Engineer: A phenylalanine on one of the target's helices sits in the middle of this site, with binder side chains gathered around it. The target is a bacterial DUF4325 domain-containing protein, or possibly one domain of it: MNKKPEIIINIYDYAGSFAENKDVARTIREKYLFPALKEGKHVILDYSKVDSTTQSFTHALISSAIKNFKEDFFNIVSFKSCTETVRDIIGIVTEYMQKHI

The starting design is a 69-residue minibinder: SEEEFNARFMLKGYKALGMTPRQVAEAVAKRHDGELAERSKRMIVRLYREIFGDERAARELERLLRELL

The predicted pose of the binder on its target:
């Protein structure tokens, strides 16, 4: 059943239904995402109850994590319960990161 | 689907990092602890083909996923 420890990060709990505040994103990144990545734990970014987000929030949340952890980020991190709007924003930020990696 | 979205996100990242088919296969195997449903393997190969645009590399990935998973 369960294989490895995982961390579930509930975006709504910090950012609300419209996840836009960059300072909140940076806090989530530094307090929860970076430590989990350093320990090699699986991370679920859970967007339950989040209706929409912004490119700036998403960039603040994941861009430096991608830059610093590279392959490990993509091996460990997954997205859960994203609306189409949220998926679109994540896609845009990811496309931008591909251009600058 | 959520599984497809995550697979696409992962594969686009691997492409941006310049990973070879072997490196991709090993990363996928590591992420899934060596176990992945046949349907999911086929989805990953299909998405790889679409994203990387390299039929030969996609066939190599398919072979490696069968070997490692």
């Amino acid at each position: 059943m369960n294989k490895k420890p995982e961390i579930i990060i509930n975006i709504y709990d910090y950012a609300g239904s419209f996840a836009e505040n960059k300072d909140v994103a940076r806090t989530i990144r530094e307090k929860y995402l970076f430590p989990a990545l350093k320990e090699g734990k699986h991370v679920i970014l859970d967007y339950s109850k989040v209706d929409s987000t912004t490119q700036s929030f998403t960039h603040a949340l994941i861009s430096s994590a991608i830059k610093n952890f590279k392959e490990d980020f993509f091996n460990i991190v997954s997205f859960k319960s994203c609306t189409e709007t949220v998926r679109d924003i994540i896609g845009i930020v990811t496309e931008y990161m591909q251009k600058h990696i | 689907s959520e599984e497809e979205f995550n697979a696409r996100f992962m594969l686009k990242g691997y492409k941006a990092l310049g990973m070879t088919p072997r490196q991709v296969a090993e990363a996928v195997a590591k992420r899934h602890d060596g176990e992945l449903a046949e349907r999911s393997k086929r989805m990953i190969v299909r998405l790889y083909r679409e994203i990387f645009g390299d039929e030969r590399a996609a066939r190599e990935l398919e072979r490696l996923l069968r070997e490692l998973l």

Analyst: That central residue is target Phe74, and the binder's first helix supplies most of the contacts around it. Every structure and binding outcome here is a prediction from a modeled interface, not a measurement.

Engineer: The edits are always in the binder, and each round is compared with the current lead, initially the starting design. If we change glutamate 2 to glutamine, phenylalanine 5 to glutamate and arginine 31 to glutamine, do we lose affinity?

Analyst: Yes, predicted affinity falls sharply. Phe5 rests against target Phe79, Arg87 and Ile90, Glu2 meets target Lys80 and Ser81, and Arg31 hydrogen-bonds to the target backbone at Phe74, Asn75 and Val77. The variant sits differently and loses all of that, with Gln31 just grazing target Glu95. A carboxylate probably suits Phe5's largely nonpolar patch poorly.

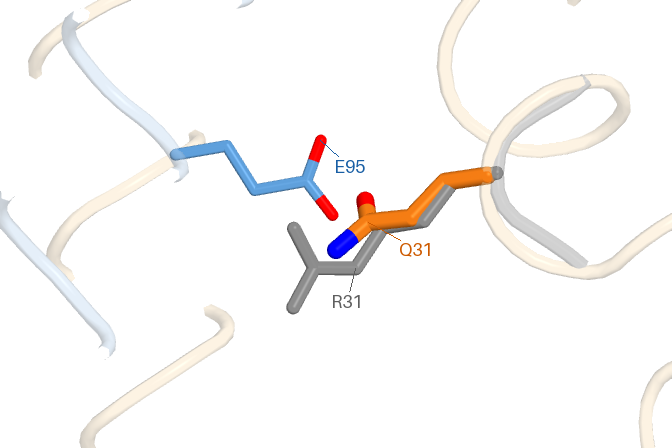
Arginine 31 to glutamine near target Glu95, with the old binder overlaid on the new pose, the old side chain gray, the new one orange and target residues blue. These views use one predicted model apiece and draw its polar contacts as dashes; the description keeps to bonds found in a majority of the models.

Engineer: How would you describe the impact on binding of glutamate 2 to threonine, asparagine 6 to tyrosine, arginine 31 to serine and aspartate 33 to tryptophan?

Analyst: Strongly negative, most likely, and the variant has no reliable placement. In the current lead, Asn6 hydrogen-bonds to the backbone of target Phe79, in a strand. Tyrosine is probably too bulky for that job, and serine too short to replace Arg31.

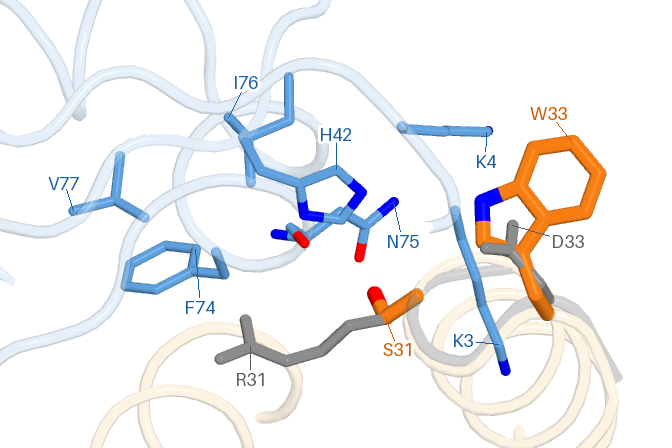
Arginine 31 to serine and aspartate 33 to tryptophan, overlaid on the earlier pose near target Lys3, Lys4, Phe74 and Asn75.

Engineer: How's binding affected by asparagine 6 to serine, phenylalanine 9 to methionine, glycine 13 to tryptophan and alanine 27 to threonine?

Analyst: Very negatively, in the prediction. Phe9 normally nestles among target Phe73, Phe74, Phe79, Ile90 and Thr94, with Gly13 close to target Phe74. Losing the ring and adding bulk nearby could spoil that fit, but the modeled arrangement is too uncertain to tell.

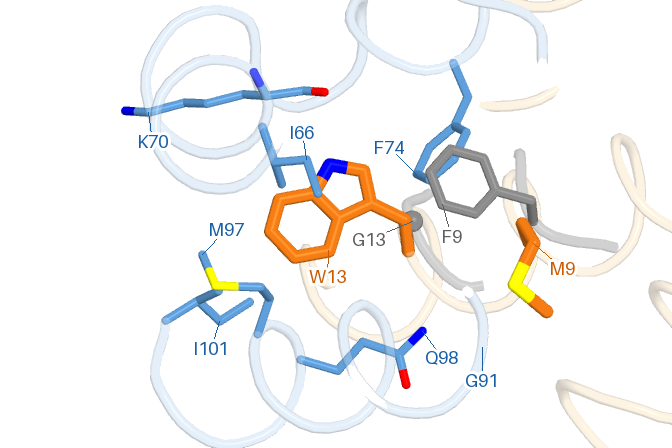
Phenylalanine 9 to methionine and glycine 13 to tryptophan, near target Ile66, Phe74 and Gln98.

Engineer: If lysine 12 to asparagine, alanine 16 to histidine, leucine 17 to glutamine and methionine 19 to isoleucine went in, would the complex be more or less stable?

Analyst: Less stable, as modeled. Asn12 loses the lysine's salt bridge to target Glu95, Gln17 gives up the leucine's contact with target Phe74, and Ile19 hardly reaches target Glu71. New hydrogen bonds, from His16 to target Glu95 and Gln17 to the target Glu71 backbone, apparently don't compensate.

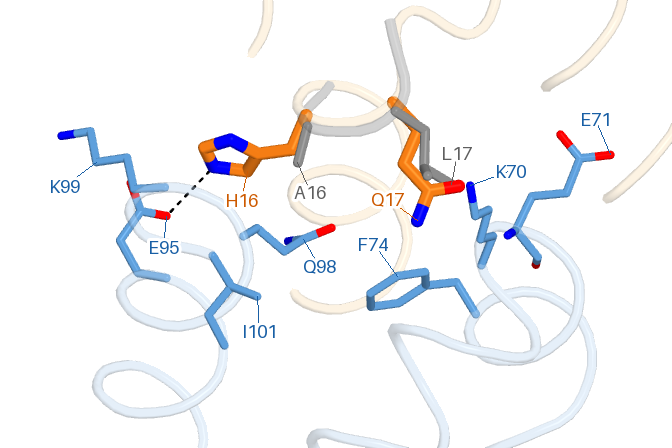
Leucine 17 to glutamine and alanine 16 to histidine, beside target Glu71, Phe74, Glu95 and Gln98.

Engineer: Would glutamate 2 to aspartate, phenylalanine 5 to arginine, lysine 12 to serine and alanine 16 to lysine hurt how this binder sticks?

Analyst: Yes, it's predicted to hurt badly, and no convincing complex emerges. Arginine would put positive charge beside target Arg87, where Phe5 offers a neutral ring, and serine cannot keep Lys12's salt bridge. Either could contribute.

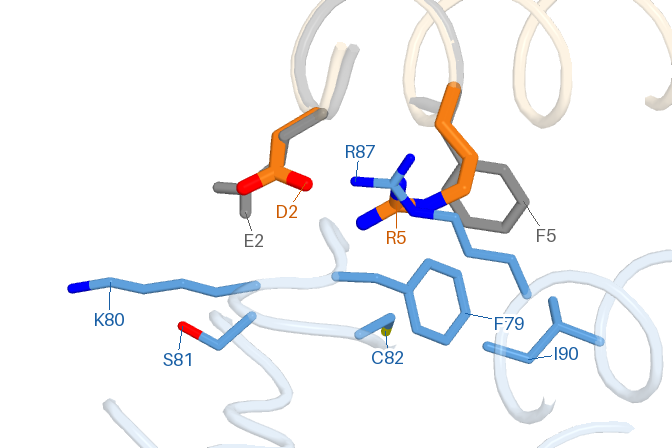
Phenylalanine 5 to arginine and glutamate 2 to aspartate, overlaid on the earlier pose near target Phe79, Lys80 and Arg87.

Engineer: With phenylalanine 9 to valine, glycine 13 to valine and glutamate 35 to glutamine, do we lose affinity?

Analyst: Yes, computed affinity drops. Val9 still touches target Phe74 and Thr94 but no longer reaches Phe73, Phe79 or Ile90, suggesting an underfilled pocket. Val13 picks up target Ile66 and Phe74, while Tyr14 loses its hydrogen bond to target Asn75. Position 35 stays off the interface.

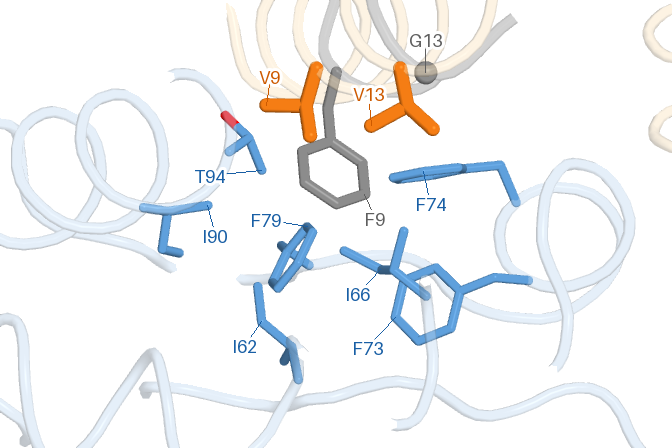
Phenylalanine 9 to valine and glycine 13 to valine, among target Ile66, Phe73, Phe74 and Phe79.

Engineer: What's the impact of glutamate 2 to arginine, asparagine 6 to histidine, alanine 16 to isoleucine and alanine 27 to phenylalanine?

Analyst: Very negative, most likely, with no trustworthy docking. Arg2 would face target Lys80, like charge against like, and His6 may not reproduce Asn6's backbone bond. Both alanines lie near the target, so larger replacements might also crowd it.

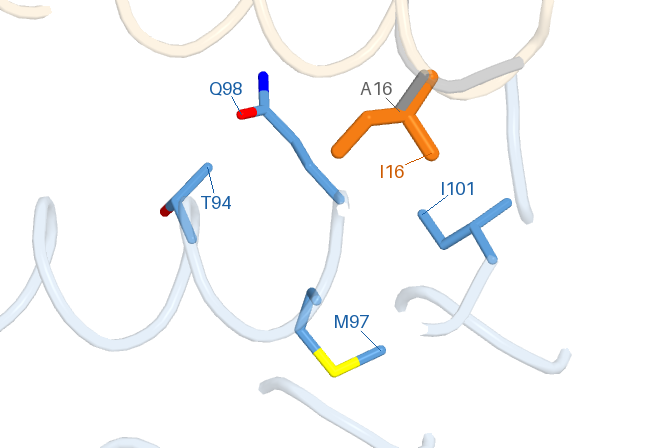
Alanine 16 to isoleucine, overlaid on the earlier pose near target Thr94, Met97 and Gln98.

Engineer: How's binding affected by phenylalanine 9 to leucine, tyrosine 14 to tryptophan and aspartate 33 to asparagine?

Analyst: Negatively, by prediction. Leu9 keeps target Phe79 and Thr94 but loses Phe73, Phe74 and Ile90, so being hydrophobic may not be enough there. Trp14 spreads over target Glu71, Phe74 and Asn75 without the tyrosine's hydrogen bond, and Asn33 loses a faint contact with target Lys3 and Lys4.

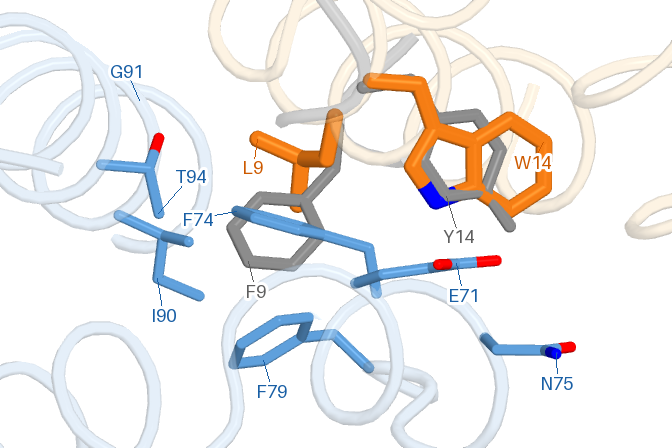
Phenylalanine 9 to leucine and tyrosine 14 to tryptophan, near target Phe74, Asn75, Phe79 and Thr94.

Engineer: With alanine 27 to serine, aspartate 33 to glutamate, alanine 37 to serine and phenylalanine 52 to tryptophan, is the complex more or less stable?

Analyst: More stable, as modeled, and this becomes the current lead. On the second helix, Ser27 adds a hydroxyl that hydrogen-bonds to target Glu71. In the following loop, Glu33 reaches farther than aspartate, lying against target Lys3 and bonding to His42 and the Lys4 backbone. Those gains plausibly outweigh Arg31's lost bond to the target Asn75 backbone. Ser37 and Trp52 make no lasting target contact, though no edit is isolated.

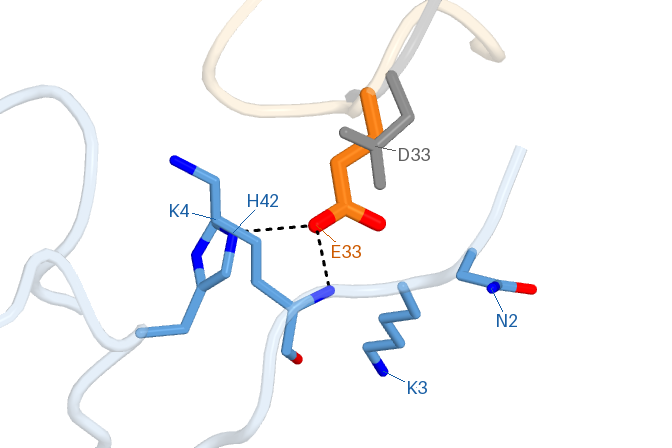
Aspartate 33 to glutamate, beside target Lys3, Lys4 and His42.

Engineer: Would phenylalanine 5 to tyrosine, alanine 16 to aspartate, arginine 31 to serine and glutamate 33 to asparagine hurt binding?

Analyst: Yes, it's predicted to hurt greatly, leaving the binder's position unresolved. Shortening both Arg31 and Glu33 probably withdraws their bonds to the target backbone. With so much changed, tyrosine at position 5 can't be judged by itself.

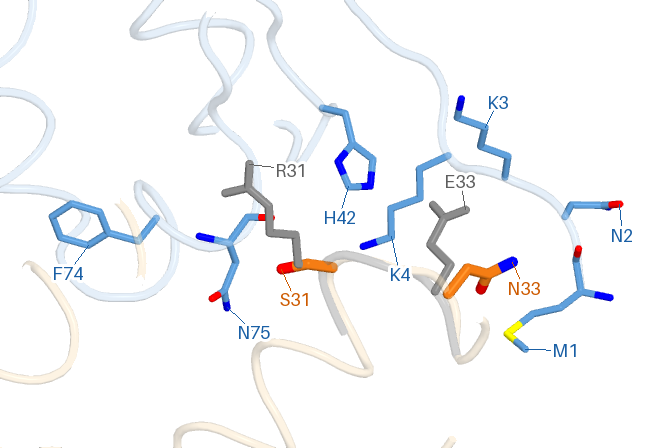
Arginine 31 to serine and glutamate 33 to asparagine, overlaid on the earlier pose near target Lys4, His42 and Asn75.

Engineer: If we change tyrosine 14 to tryptophan, alanine 16 to lysine and glutamate 33 to tryptophan, do we lose affinity?

Analyst: Yes, expected affinity falls steeply. Trp33 leans on target Lys4 and Pro5 but makes none of the glutamate's hydrogen bonds. Trp14 does bond to target Asn75 this time, and Lys16 keeps the alanine's contact with target Gln98, so position 33 is the most visible suspect.

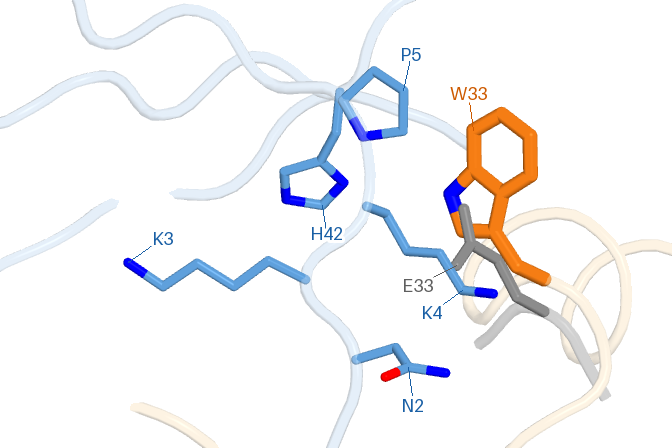
Glutamate 33 to tryptophan, near target Lys4, Pro5 and His42.

Engineer: How would you describe the impact of phenylalanine 5 to asparagine, asparagine 6 to lysine and arginine 31 to leucine?

Analyst: Heavily negative, most likely, and no dependable binding mode appears. Leucine's side chain cannot donate Arg31's hydrogen bonds, asparagine offers little of Phe5's nonpolar surface, and lysine lacks the short amide Asn6 presents to target Phe79.

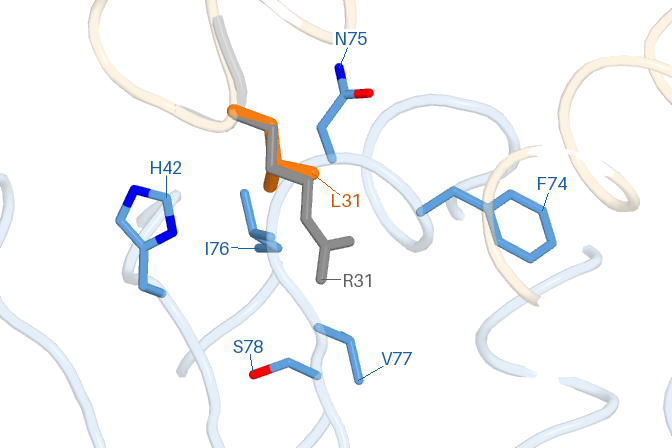
Arginine 31 to leucine, overlaid on the earlier pose near target Phe74, Asn75 and Val77.

Engineer: How's binding affected by asparagine 6 to aspartate, phenylalanine 9 to asparagine, serine 27 to alanine and arginine 31 to asparagine?

Analyst: Very negatively, as computed, without a credible placement. Asn9 would put a small polar group into the target's aromatic pocket. Asp6 resembles asparagine in shape but cannot donate a side-chain hydrogen bond, and the edits at 27 and 31 probably remove further bonds.

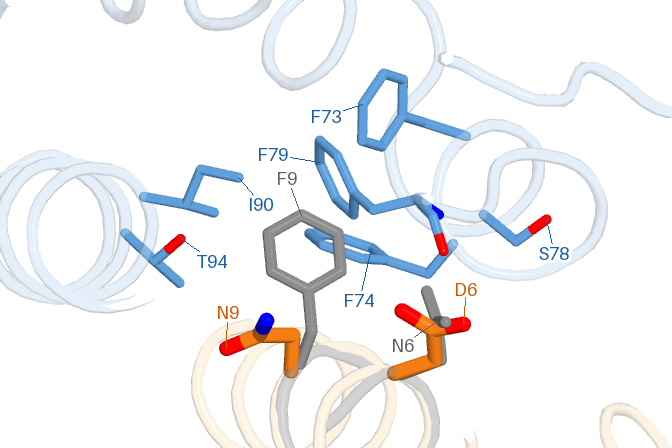
Phenylalanine 9 to asparagine and asparagine 6 to aspartate, overlaid on the earlier pose near target Phe73, Phe74 and Phe79.

Engineer: Would glutamate 2 to leucine, asparagine 6 to serine, leucine 17 to glutamate and glutamate 33 to glutamine make the complex more or less stable?

Analyst: Far less stable, in prediction, and its geometry is uncertain. Leu17 lies against target Lys70, Glu71 and Phe74, where a glutamate could be repelled by Glu71. At the helix's other end, Leu2 and Ser6 may forfeit the bonds to the target backbone at Ser81 and Phe79.

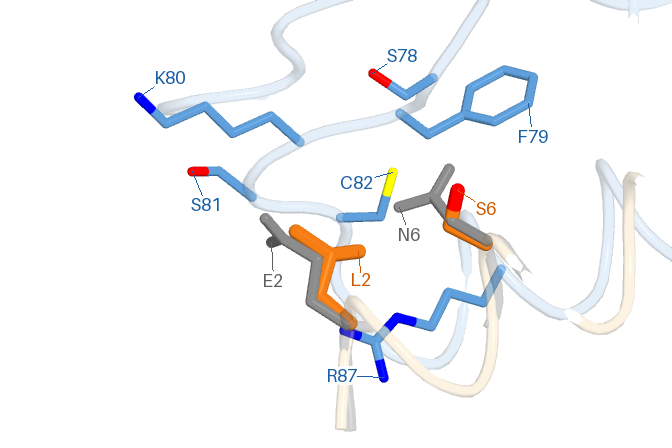
Glutamate 2 to leucine and asparagine 6 to serine, overlaid on the earlier pose near target Phe79, Lys80 and Ser81.

Engineer: Would alanine 7 to aspartate, arginine 39 to glutamate and arginine 66 to histidine hurt how it sticks?

Analyst: No, it's predicted to help, and this becomes the current lead. None of these positions, on the first, third and fourth helices, holds a target contact before or after, so their contacts don't explain it. The binder becomes more negative, which might suit the site's lysines, but that is conjecture.

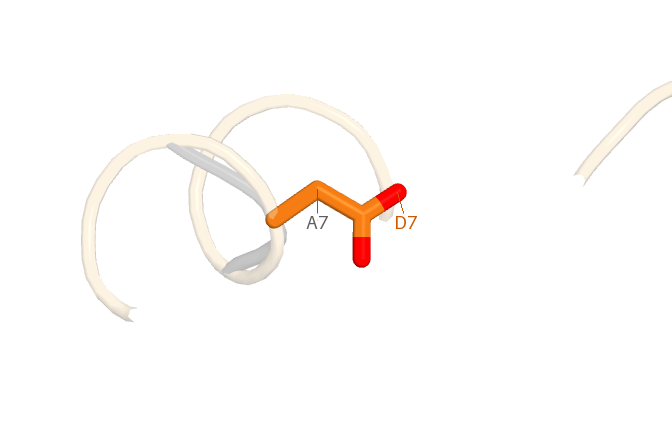
Alanine 7 to aspartate, with no target residue close enough to draw.

Engineer: If we change serine 27 to alanine, glutamate 33 to aspartate and glutamate 39 to arginine, do we lose affinity?

Analyst: Yes, modeled affinity declines. All three restore starting residues. Ala27 cannot hydrogen-bond to target Glu71, and Asp33 touches target Met1 instead of bonding to His42 and the backbone of Lys3 and Lys4. Arg39 remains clear of the target.

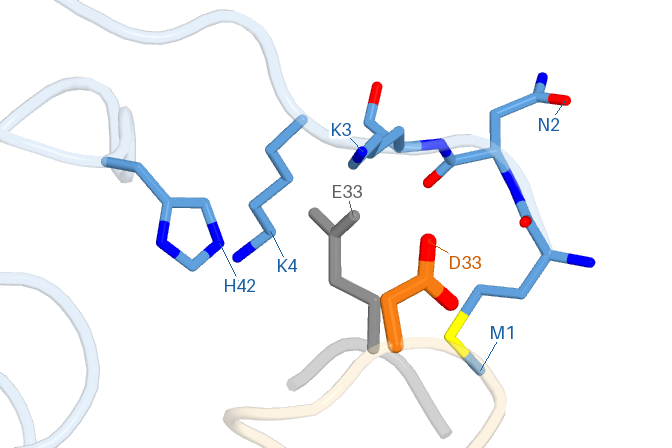
Glutamate 33 to aspartate, near target Met1, Lys3, Lys4 and His42.

Engineer: What's the impact of serine 1 to asparagine, methionine 19 to phenylalanine and arginine 31 to glutamine?

Analyst: Negative, most likely. Positions 1 and 19 keep their contacts with target Arg87 and Glu71, respectively. The shorter Gln31 loses the bonds to the target backbone at Phe74 and Val77, and Glu33 lets go of target His42. That points toward the arginine, without proving it.

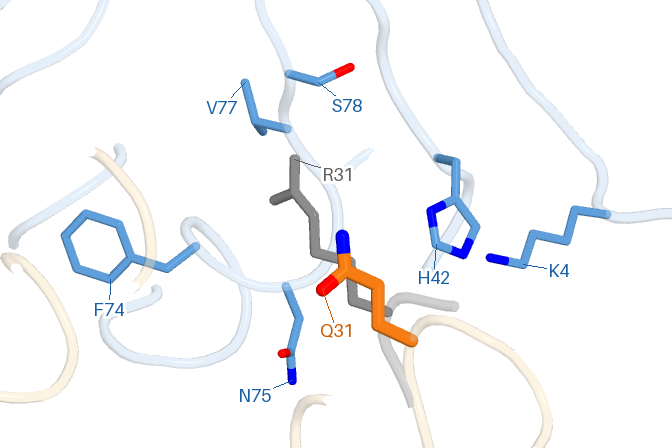
Arginine 31 to glutamine, near target His42, Phe74, Asn75 and Val77.

Engineer: How's binding affected by lysine 30 to arginine, glutamate 33 to aspartate, isoleucine 44 to valine and valine 45 to isoleucine?

Analyst: It isn't, really, in the prediction, so the current lead stays. Asp33 only brushes target Lys3 and Lys4, and Tyr14 loses its bond to target Asn75. But Arg30 forms a salt bridge with target Glu71, and Ser27 gains a backbone hydrogen bond with target Asn75, which may offset the losses. Positions 44 and 45 lie off the interface.

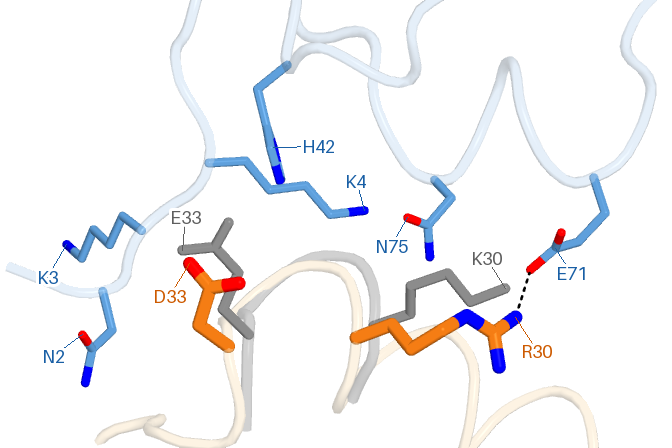
Glutamate 33 to aspartate and lysine 30 to arginine, near target Lys3, Lys4, Glu71 and Asn75.

Engineer: Which design comes out best overall?

Analyst: The one from round 15, with a confidently modeled interface and far better predicted binding than the start. It carries Ser27, Glu33, Ser37 and Trp52 from round 9, plus Asp7, Glu39 and His66: SEEEFNDRFMLKGYKALGMTPRQVAESVAKRHEGELSEESKRMIVRLYREIWGDERAARELERLLHELL

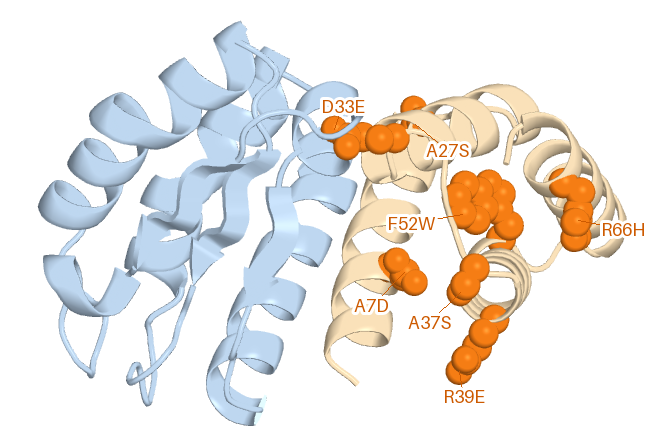
The final complex, with the target pale blue, the binder pale orange and side chains that differ from the start as orange spheres.

Engineer: So what does this target want from a binder?

Analyst: The predictions favor a nonpolar center: binder Phe9 in the target's aromatic pocket, Phe5 against target Phe79 and Ile90, and Tyr14 and Leu17 around target Phe74. Around it they favor polar side chains of the right reach: Glu2, Asn6 and Arg31 bonding to target backbone, and Lys12 pairing with target Glu95. They also favor a small hydroxyl at 27 for target Glu71, and glutamate at 33 for target His42 and the lysine-bearing loop, though aspartate passes when other contacts are gained.

Because the edits come in groups, each preference is an inference. The predictions argue against charged or small polar residues at 5, smaller side chains at 9, replacing Asn6, shortening Arg31 and putting tryptophan at 33.